# Designing a nanobody against C-factor

Our target is C-factor from leotiomyceta: MPGSTLATKTVLIVGANRGMGLAFAQQYAQRGWVVHGTFRKESRGEAAELLKLDCPTYELDFVDEDSINAASKAFGSQPLDLLINCAAGGNGPDKMEDTTAEELTRNLRVTTVNAVITNISSNAGSISDNDSDGNLSYRVAKAALNMVSVSTARELAPEGIACIALHPGWVKTKMSGFTGHMGPDEAVTRMLKVLDGIGMSKTGRFFHRDGQELAW

Our starting nanobody, numbered sequentially rather than by an antibody scheme, is: QVQLQESGGGLVQAGGSLRLSCAASGSISSILEAGWYRQAPGKEREFVATIDSYDTTHYADSVKGRFTISRDNAKNTVYLQMNSLKPEDTAVYYCAVMALLLDGRGRLRDYWGQGTQVTVSS

The predicted pose of the binder on its target:
Amino acid sequence: MPGSTLATKTVLIVGANRGMGLAFAQQYAQRGWVVHGTFRKESRGEAAELLKLDCPTYELDFVDEDSINAASKAFGSQPLDLLINCAAGGNGPDKMEDTTAEELTRNLRVTTVNAVITNISSNAGSISDNDSDGNLSYRVAKAALNMVSVSTARELAPEGIACIALHPGWVKTKMSGFTGHMGPDEAVTRMLKVLDGIGMSKTGRFFHRDGQELAW
Amino acid sequence: QVQLQESGGGLVQAGGSLRLSCAASGSISSILEAGWYRQAPGKEREFVATIDSYDTTHYADSVKGRFTISRDNAKNTVYLQMNSLKPEDTAVYYCAVMALLLDGRGRLRDYWGQGTQVTVSS
Repeated sequence: MPGSTLATKTVLIVGANRGMGLAFAQQYAQRGWVVHGTFRKESRGEAAELLKLDCPTYELDFVDEDSINAASKAFGSQPLDLLINCAAGGNGPDKMEDTTAEELTRNLRVTTVNAVITNISSNAGSISDNDSDGNLSYRVAKAALNMVSVSTARELAPEGIACIALHPGWVKTKMSGFTGHMGPDEAVTRMLKVLDGIGMSKTGRFFHRDGQELAW
Repeated sequence: QVQLQESGGGLVQAGGSLRLSCAASGSISSILEAGWYRQAPGKEREFVATIDSYDTTHYADSVKGRFTISRDNAKNTVYLQMNSLKPEDTAVYYCAVMALLLDGRGRLRDYWGQGTQVTVSS
């Protein structure tokens, strides 16, 4: 029987066409995982590197409920071990992101046992640790994502599905401001080590990319 | 309450060296990431160097090979050794740290120093 001597794992990366999402897709592909990636319809022209991976892709936009339903239906009942949401702060409003992330997660949970859901968030969204008055819109979006993470973890715990929020640190992206100078590939390499250790004992928690637990 | 104290700035001749220090005081468990940034008169603040908890470093191209960032975890202090200084390095230098607070609650905060002047004369 040619093929893997180990069980093949599957990852779905929401927002996989650039930045950390693309780095996740590339690095999990290098590990031999089955990679699925999404990108927004208007970003198709920026998805060339994702498409080179020859992996299934889906058009998905959190402000477009039909696109979420279509992506969920197209993915169907395939096995899924890891869901990574890198679409934070995109085009979606906070309410739409909360609803659509939960809806996508609900559709996938039926077919996935011992899976991990990871939302790429930020300490800017920590309510207990908020002592800043800047960047309100970003903070509100990340706080909503943190709440989604905790709520999803509690809802899916009976299914054996873990959910965490993950702060990537100061990463060089168009959205990170001038403090972020670590490249997305390096940041993702660190986060893969964190994700390798995530299971039900750590569900409903918030981590820095180097493994330290953070306050909500 | 956490505060950053920058020191080591001053006036130096071109080709000279300075060592900047940024000491974090208060209830800090650890510094996860730290960096130095600078702002010359009439210019935007720009990146100089960063270091993280694994001592991984990144430098702006304009300072690579001349500047070295380092840290002392026991003192919660970040350093910038600046060698072969040029008049173009004249700026106010700011320290920034991402620090995990010593309160058992996992609180993570970014702090900025008040800045220290570095002036390089030709």

All the structures and binding effects here are computed rather than measured, so they could be mistaken.

## 1. G35Y and Y54T

We begin with G35Y and Y54T, and against the starting design, our first parent, the prediction is weaker binding. In the parent, G35 of CDR1 just grazes target W170, while Y54 of CDR2 rests against target R190 and D210. The variant cannot be placed reliably on the target. A tyrosine may be too bulky at 35, but we cannot separate the two substitutions.

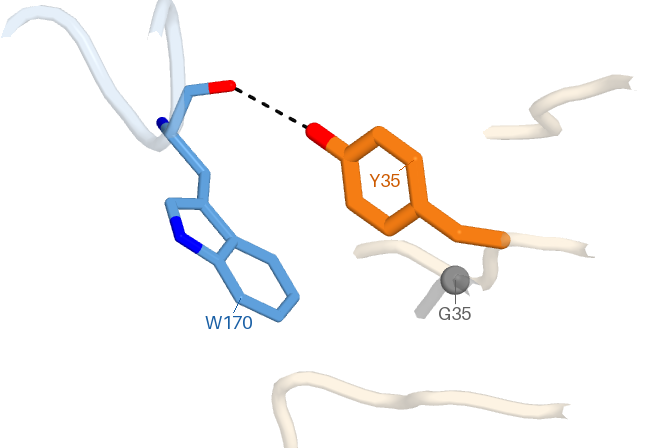
G35Y is shown near target W170, with the old side chain gray, the new one orange and the target blue. Throughout, dashed lines are the polar contacts of just the one model drawn; the text counts only contacts that most of the models share.

## 2. R107Y and L108P

The R107Y and L108P variant is predicted to leave the nanobody less able to bind. In the parent's CDR3, R107 lies against target D129. L108 touches target N123 and L214, and its backbone hydrogen-bonds to N123 and D129. Proline lacks an amide hydrogen and restricts the backbone, so it could disrupt that arrangement, though we have no dependable structure and the tyrosine may also matter.

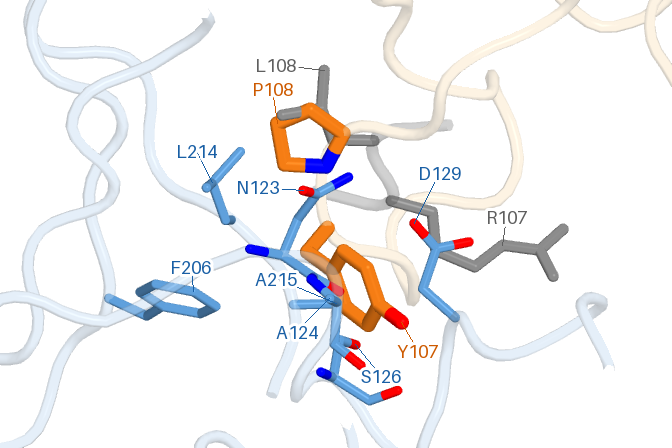
R107Y and L108P are laid onto the parent's pose, near target N123, D129 and L214.

## 3. L32T

L32T weakens predicted binding. The parent's leucine, in CDR1, nestles against target H208 and Q212. The variant's pose is uncertain, but threonine is shorter and more polar, and probably covers that surface less well.

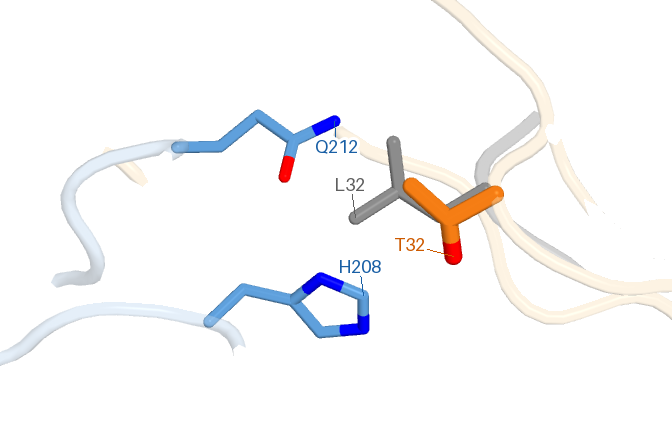
L32T is shown beside target H208 and Q212.

## 4. R107K

With R107K, binding is expected to stay about level with the parent. Lysine leans on target D129 just as arginine does, which suggests that either long, positive side chain suits this acidic neighbor. Some packing shifts elsewhere, and we keep the parent.

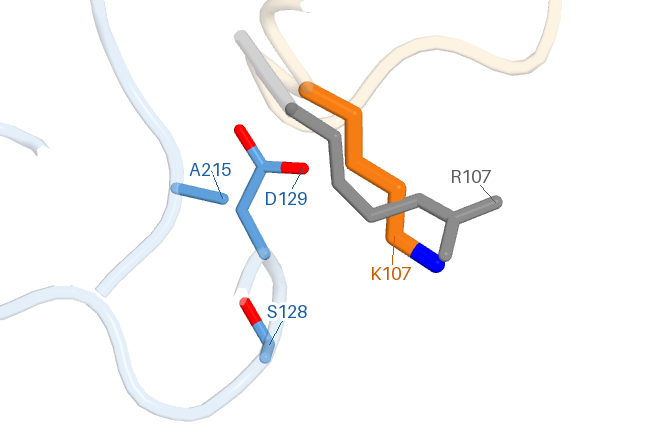
R107K is shown with target S128, D129 and A215.

## 5. E33R

Computed affinity after E33R turns out lower. Consider how much this CDR1 glutamate does. It sits against target G169 and W170, hydrogen-bonds to H208 and the W170 backbone, and forms a salt bridge with R209. No reliable pose emerges for the variant, but reversing the charge plausibly turns attraction to R209 into repulsion.

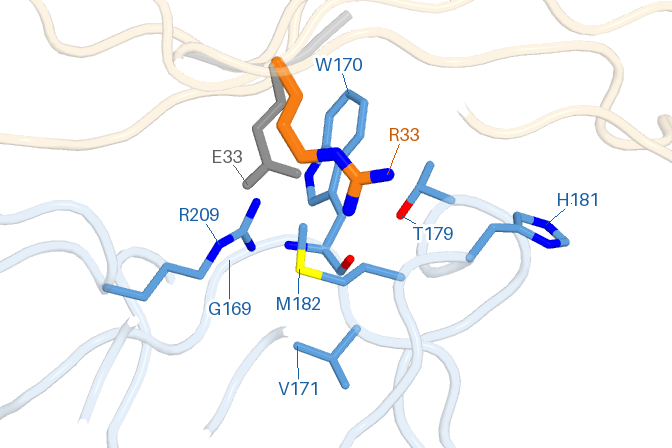
E33R is laid onto the parent's pose, near target G169, W170 and R209.

## 6. E33Q and L108V

Set E33Q and L108V against the parent, and modelled binding is weaker. Glutamine resembles glutamate in shape but cannot form the salt bridge to target R209. Valine has less reach than leucine toward target N123 and L214. Either could be responsible, and the variant's structure is too uncertain to tell us.

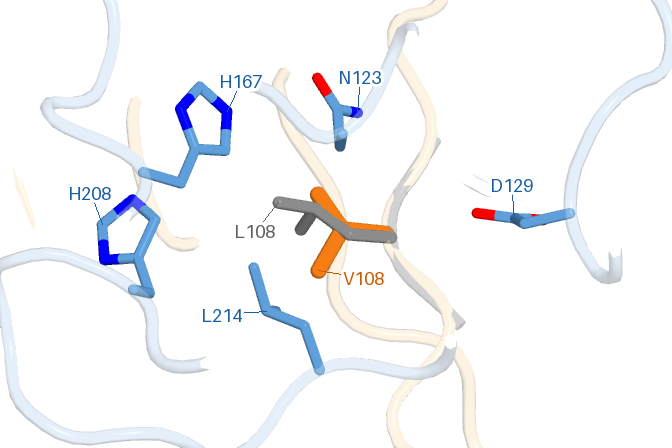
L108V is shown with target residues including N123, D129 and L214.

## 7. Y54L

Y54L improves predicted binding. Leucine keeps the tyrosine's contact with target R190 and gives up the one with D210, while binder L108 loses its backbone hydrogen bond to target D129. Those losses do not explain a gain, though perhaps a smaller aliphatic group fits better along the hydrocarbon stem of R190. This variant becomes our parent.

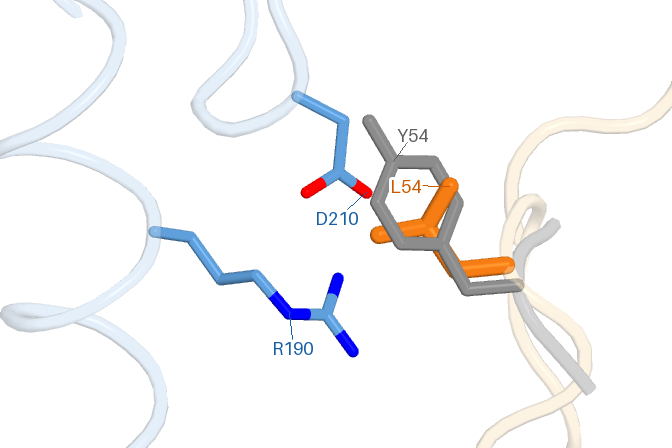
Y54L is shown beside target R190 and D210.

## 8. D52H and M98F

The D52H and M98F variant is expected to be far less able to bind. In the parent, D52 of CDR2 forms salt bridges with target R190 and R209, despite the like charge of D210 nearby. M98 of CDR3 lies against target W170. Histidine removes the negative charge, and a rigid phenylalanine might crowd the tryptophan. With paired substitutions and no trustworthy pose, both remain possibilities.

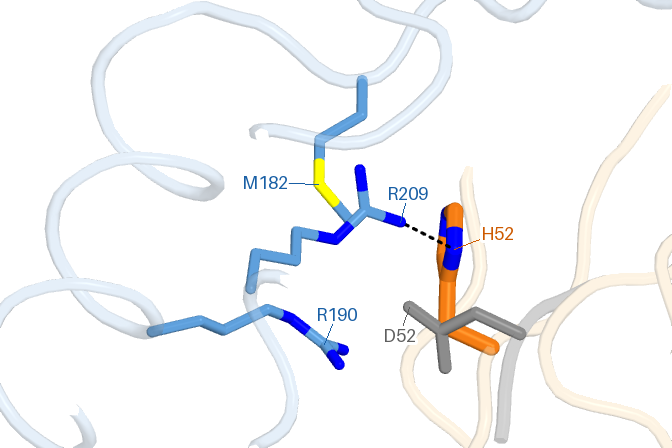
D52H is shown with target M182, R190 and R209.

## 9. R109H

Once R109H is introduced, binding is expected to increase over the parent. This CDR3 arginine forms a salt bridge with target D129. Histidine stays against D129 and instead hydrogen-bonds to both it and D131. Meanwhile, binder R107 takes up a salt bridge to D129, and framework W112 gains contact with target T179. So H109 and R107 may share this acidic loop more effectively than two arginines do. We carry R109H forward.

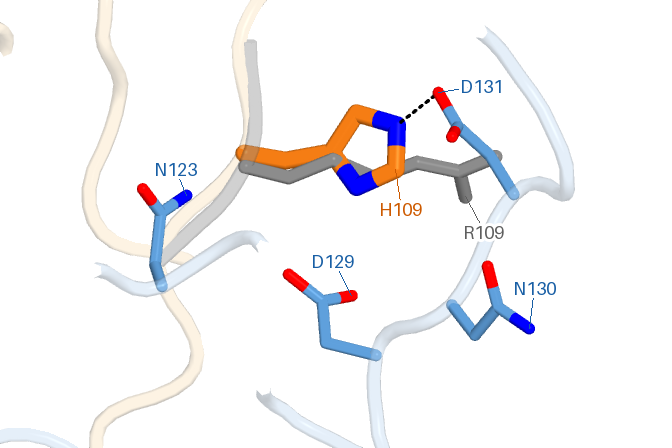
R109H is shown with target N123, D129, N130 and D131.

## 10. G104R and R105P

Predicted affinity following G104R and R105P comes out higher. In the parent's CDR3, G104 makes no lasting contact, and R105 only brushes target L214 and A215. Now R104 hydrogen-bonds to target S128, P105 skims A215, and binder L100 settles against target Q212. The new bond may help, and proline may stiffen the loop, but neither substitution is tested alone. Both join the parent.

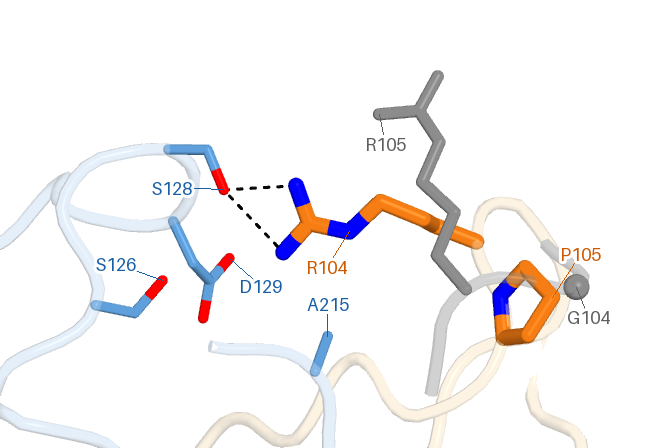
G104R and R105P are shown with target S126, S128, D129 and A215.

## 11. P105G and H109P

For P105G and H109P versus the parent, the prediction is much weaker binding. Position 105 still hardly meets target A215. Proline at 109 touches target D129 but loses histidine's hydrogen bonds to D129 and D131, and binder R104 lets go of target S128. New hydrogen bonds from binder S53 to target D210 and Q212 apparently do not compensate. The lost bonds are a plausible cause, as is a floppier loop at 105.

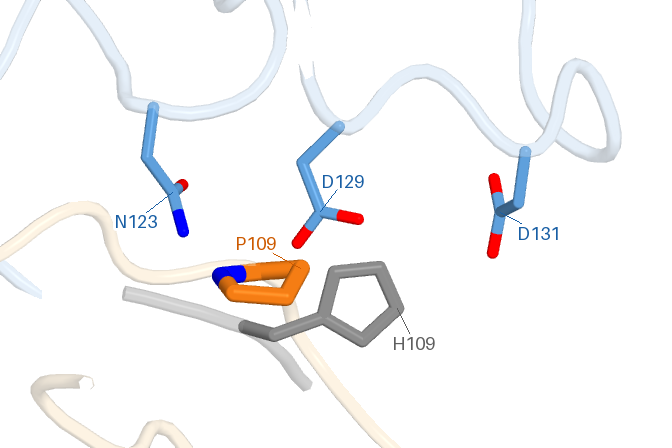
H109P is shown with target N123, D129 and D131.

## 12. L100D

The L100D variant is predicted to leave the nanobody much less able to bind. This CDR3 position trades packing against target Q212 for a hydrogen bond to it. Further along, binder R104 loses its bond to target S128, and R107 its salt bridge to target D129. The leucine may therefore help position the whole loop, a job that a short, charged side chain does poorly.

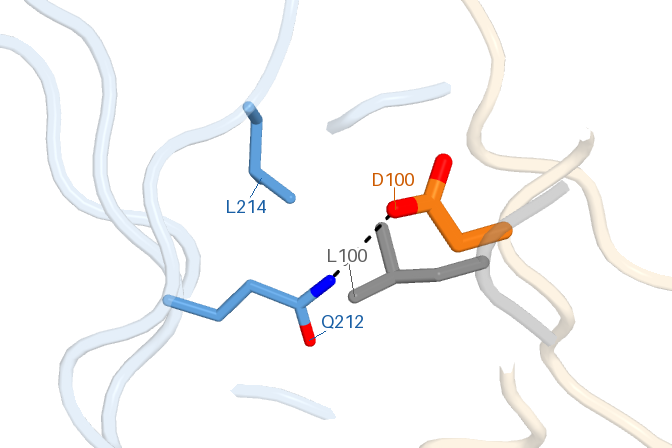
L100D is shown beside target Q212 and L214.

## 13. L32M and E33Q

Together, L32M and E33Q sharply weaken modelled binding. Methionine keeps leucine's contacts with target H208 and Q212. Glutamine holds on to target W170, but loses the G169 contact, the H208 hydrogen bond and the R209 salt bridge. That points toward the charge at 33, consistent with the other variants there, although we cannot clear the methionine.

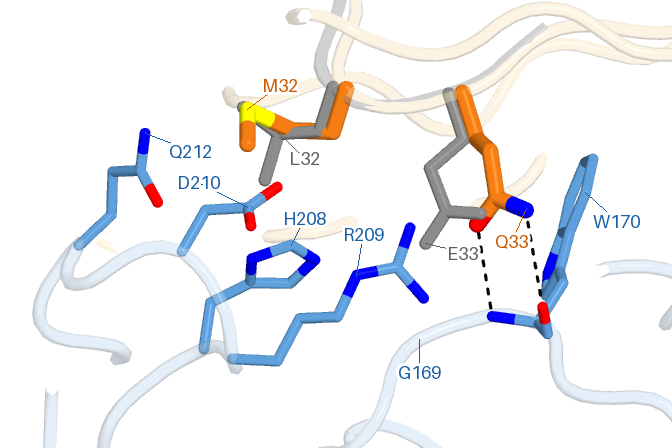
E33Q and L32M are shown with target residues including W170, H208, R209 and Q212.

## 14. D110E

With D110E, we expect binding to fall far below the parent's. The CDR3 aspartate rests against target W170 and hydrogen-bonds to it, whereas glutamate finds no stable contact. Binder E33 also loses its G169 contact and its bond to the W170 backbone, and framework Y37 stops packing against target T179. The charge is unchanged, so the extra methylene seems to unsettle a close fit.

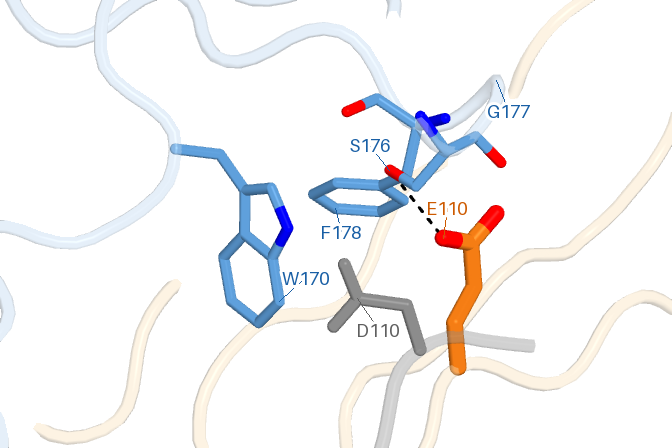
D110E is shown with target W170, S176, G177 and F178.

## 15. G106Y

Computed affinity after G106Y turns out much lower. The backbone hydrogen bond between this CDR3 position and target A215 survives, but binder R104 loses its bond to target S128. That hardly explains so large a drop. Perhaps glycine permits a loop shape that tyrosine resists.

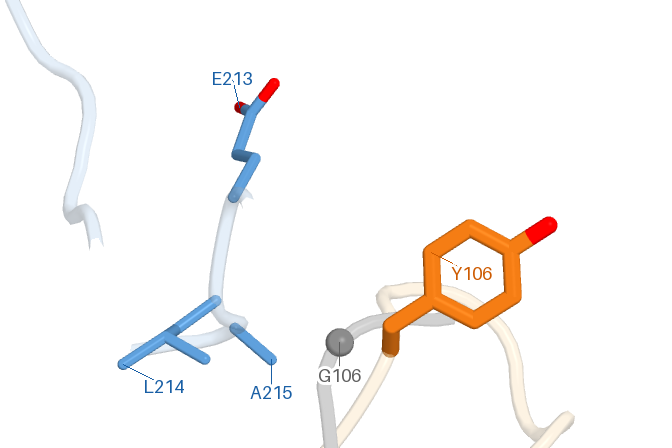
G106Y is shown with target E213, L214 and A215.

## What this target wants from a binder

Our best design carries Y54L, G104R, R105P and R109H. Its interface is modelled with confidence, and it is predicted to bind far better than the starting nanobody.

Its sequence is: QVQLQESGGGLVQAGGSLRLSCAASGSISSILEAGWYRQAPGKEREFVATIDSLDTTHYADSVKGRFTISRDNAKNTVYLQMNSLKPEDTAVYYCAVMALLLDRPGRLHDYWGQGTQVTVSS

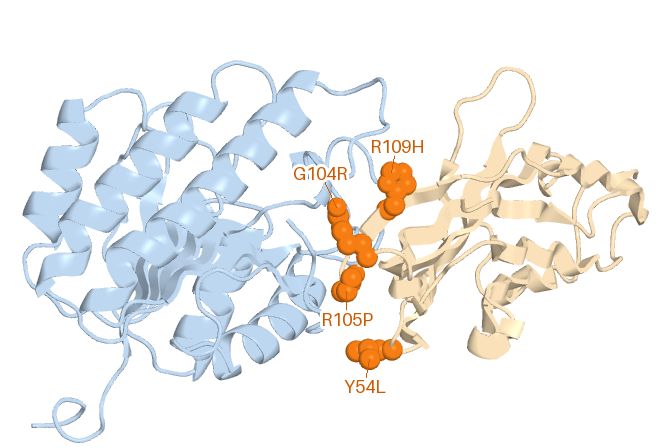
The final complex shows the target in pale blue and the binder in pale orange, with side chains that differ from the start as orange spheres.

The predictions favor acidic residues at binder positions 33 and 52, facing the target's basic R209 and R190. They favor leucines at 32, 54 and 100 for packing against target H208, R190 and Q212, and the short aspartate at 110 beside target W170. Along the target's loop from S128 to D131, they favor histidine at 109, a positive side chain at 107, and arginine at 104 together with proline at 105.

Binder L108 reaches target N123 and L214, and framework Y37, F47 and W112 cover target F178, T179 and H181, though no variant isolates their contributions.

The predictions argue against removing the acids, shortening the leucines at 32 and 100 to polar residues, lengthening D110, or adding bulk at G106. They also suggest caution with proline at 108 or 109, where the existing residues make hydrogen bonds to the target.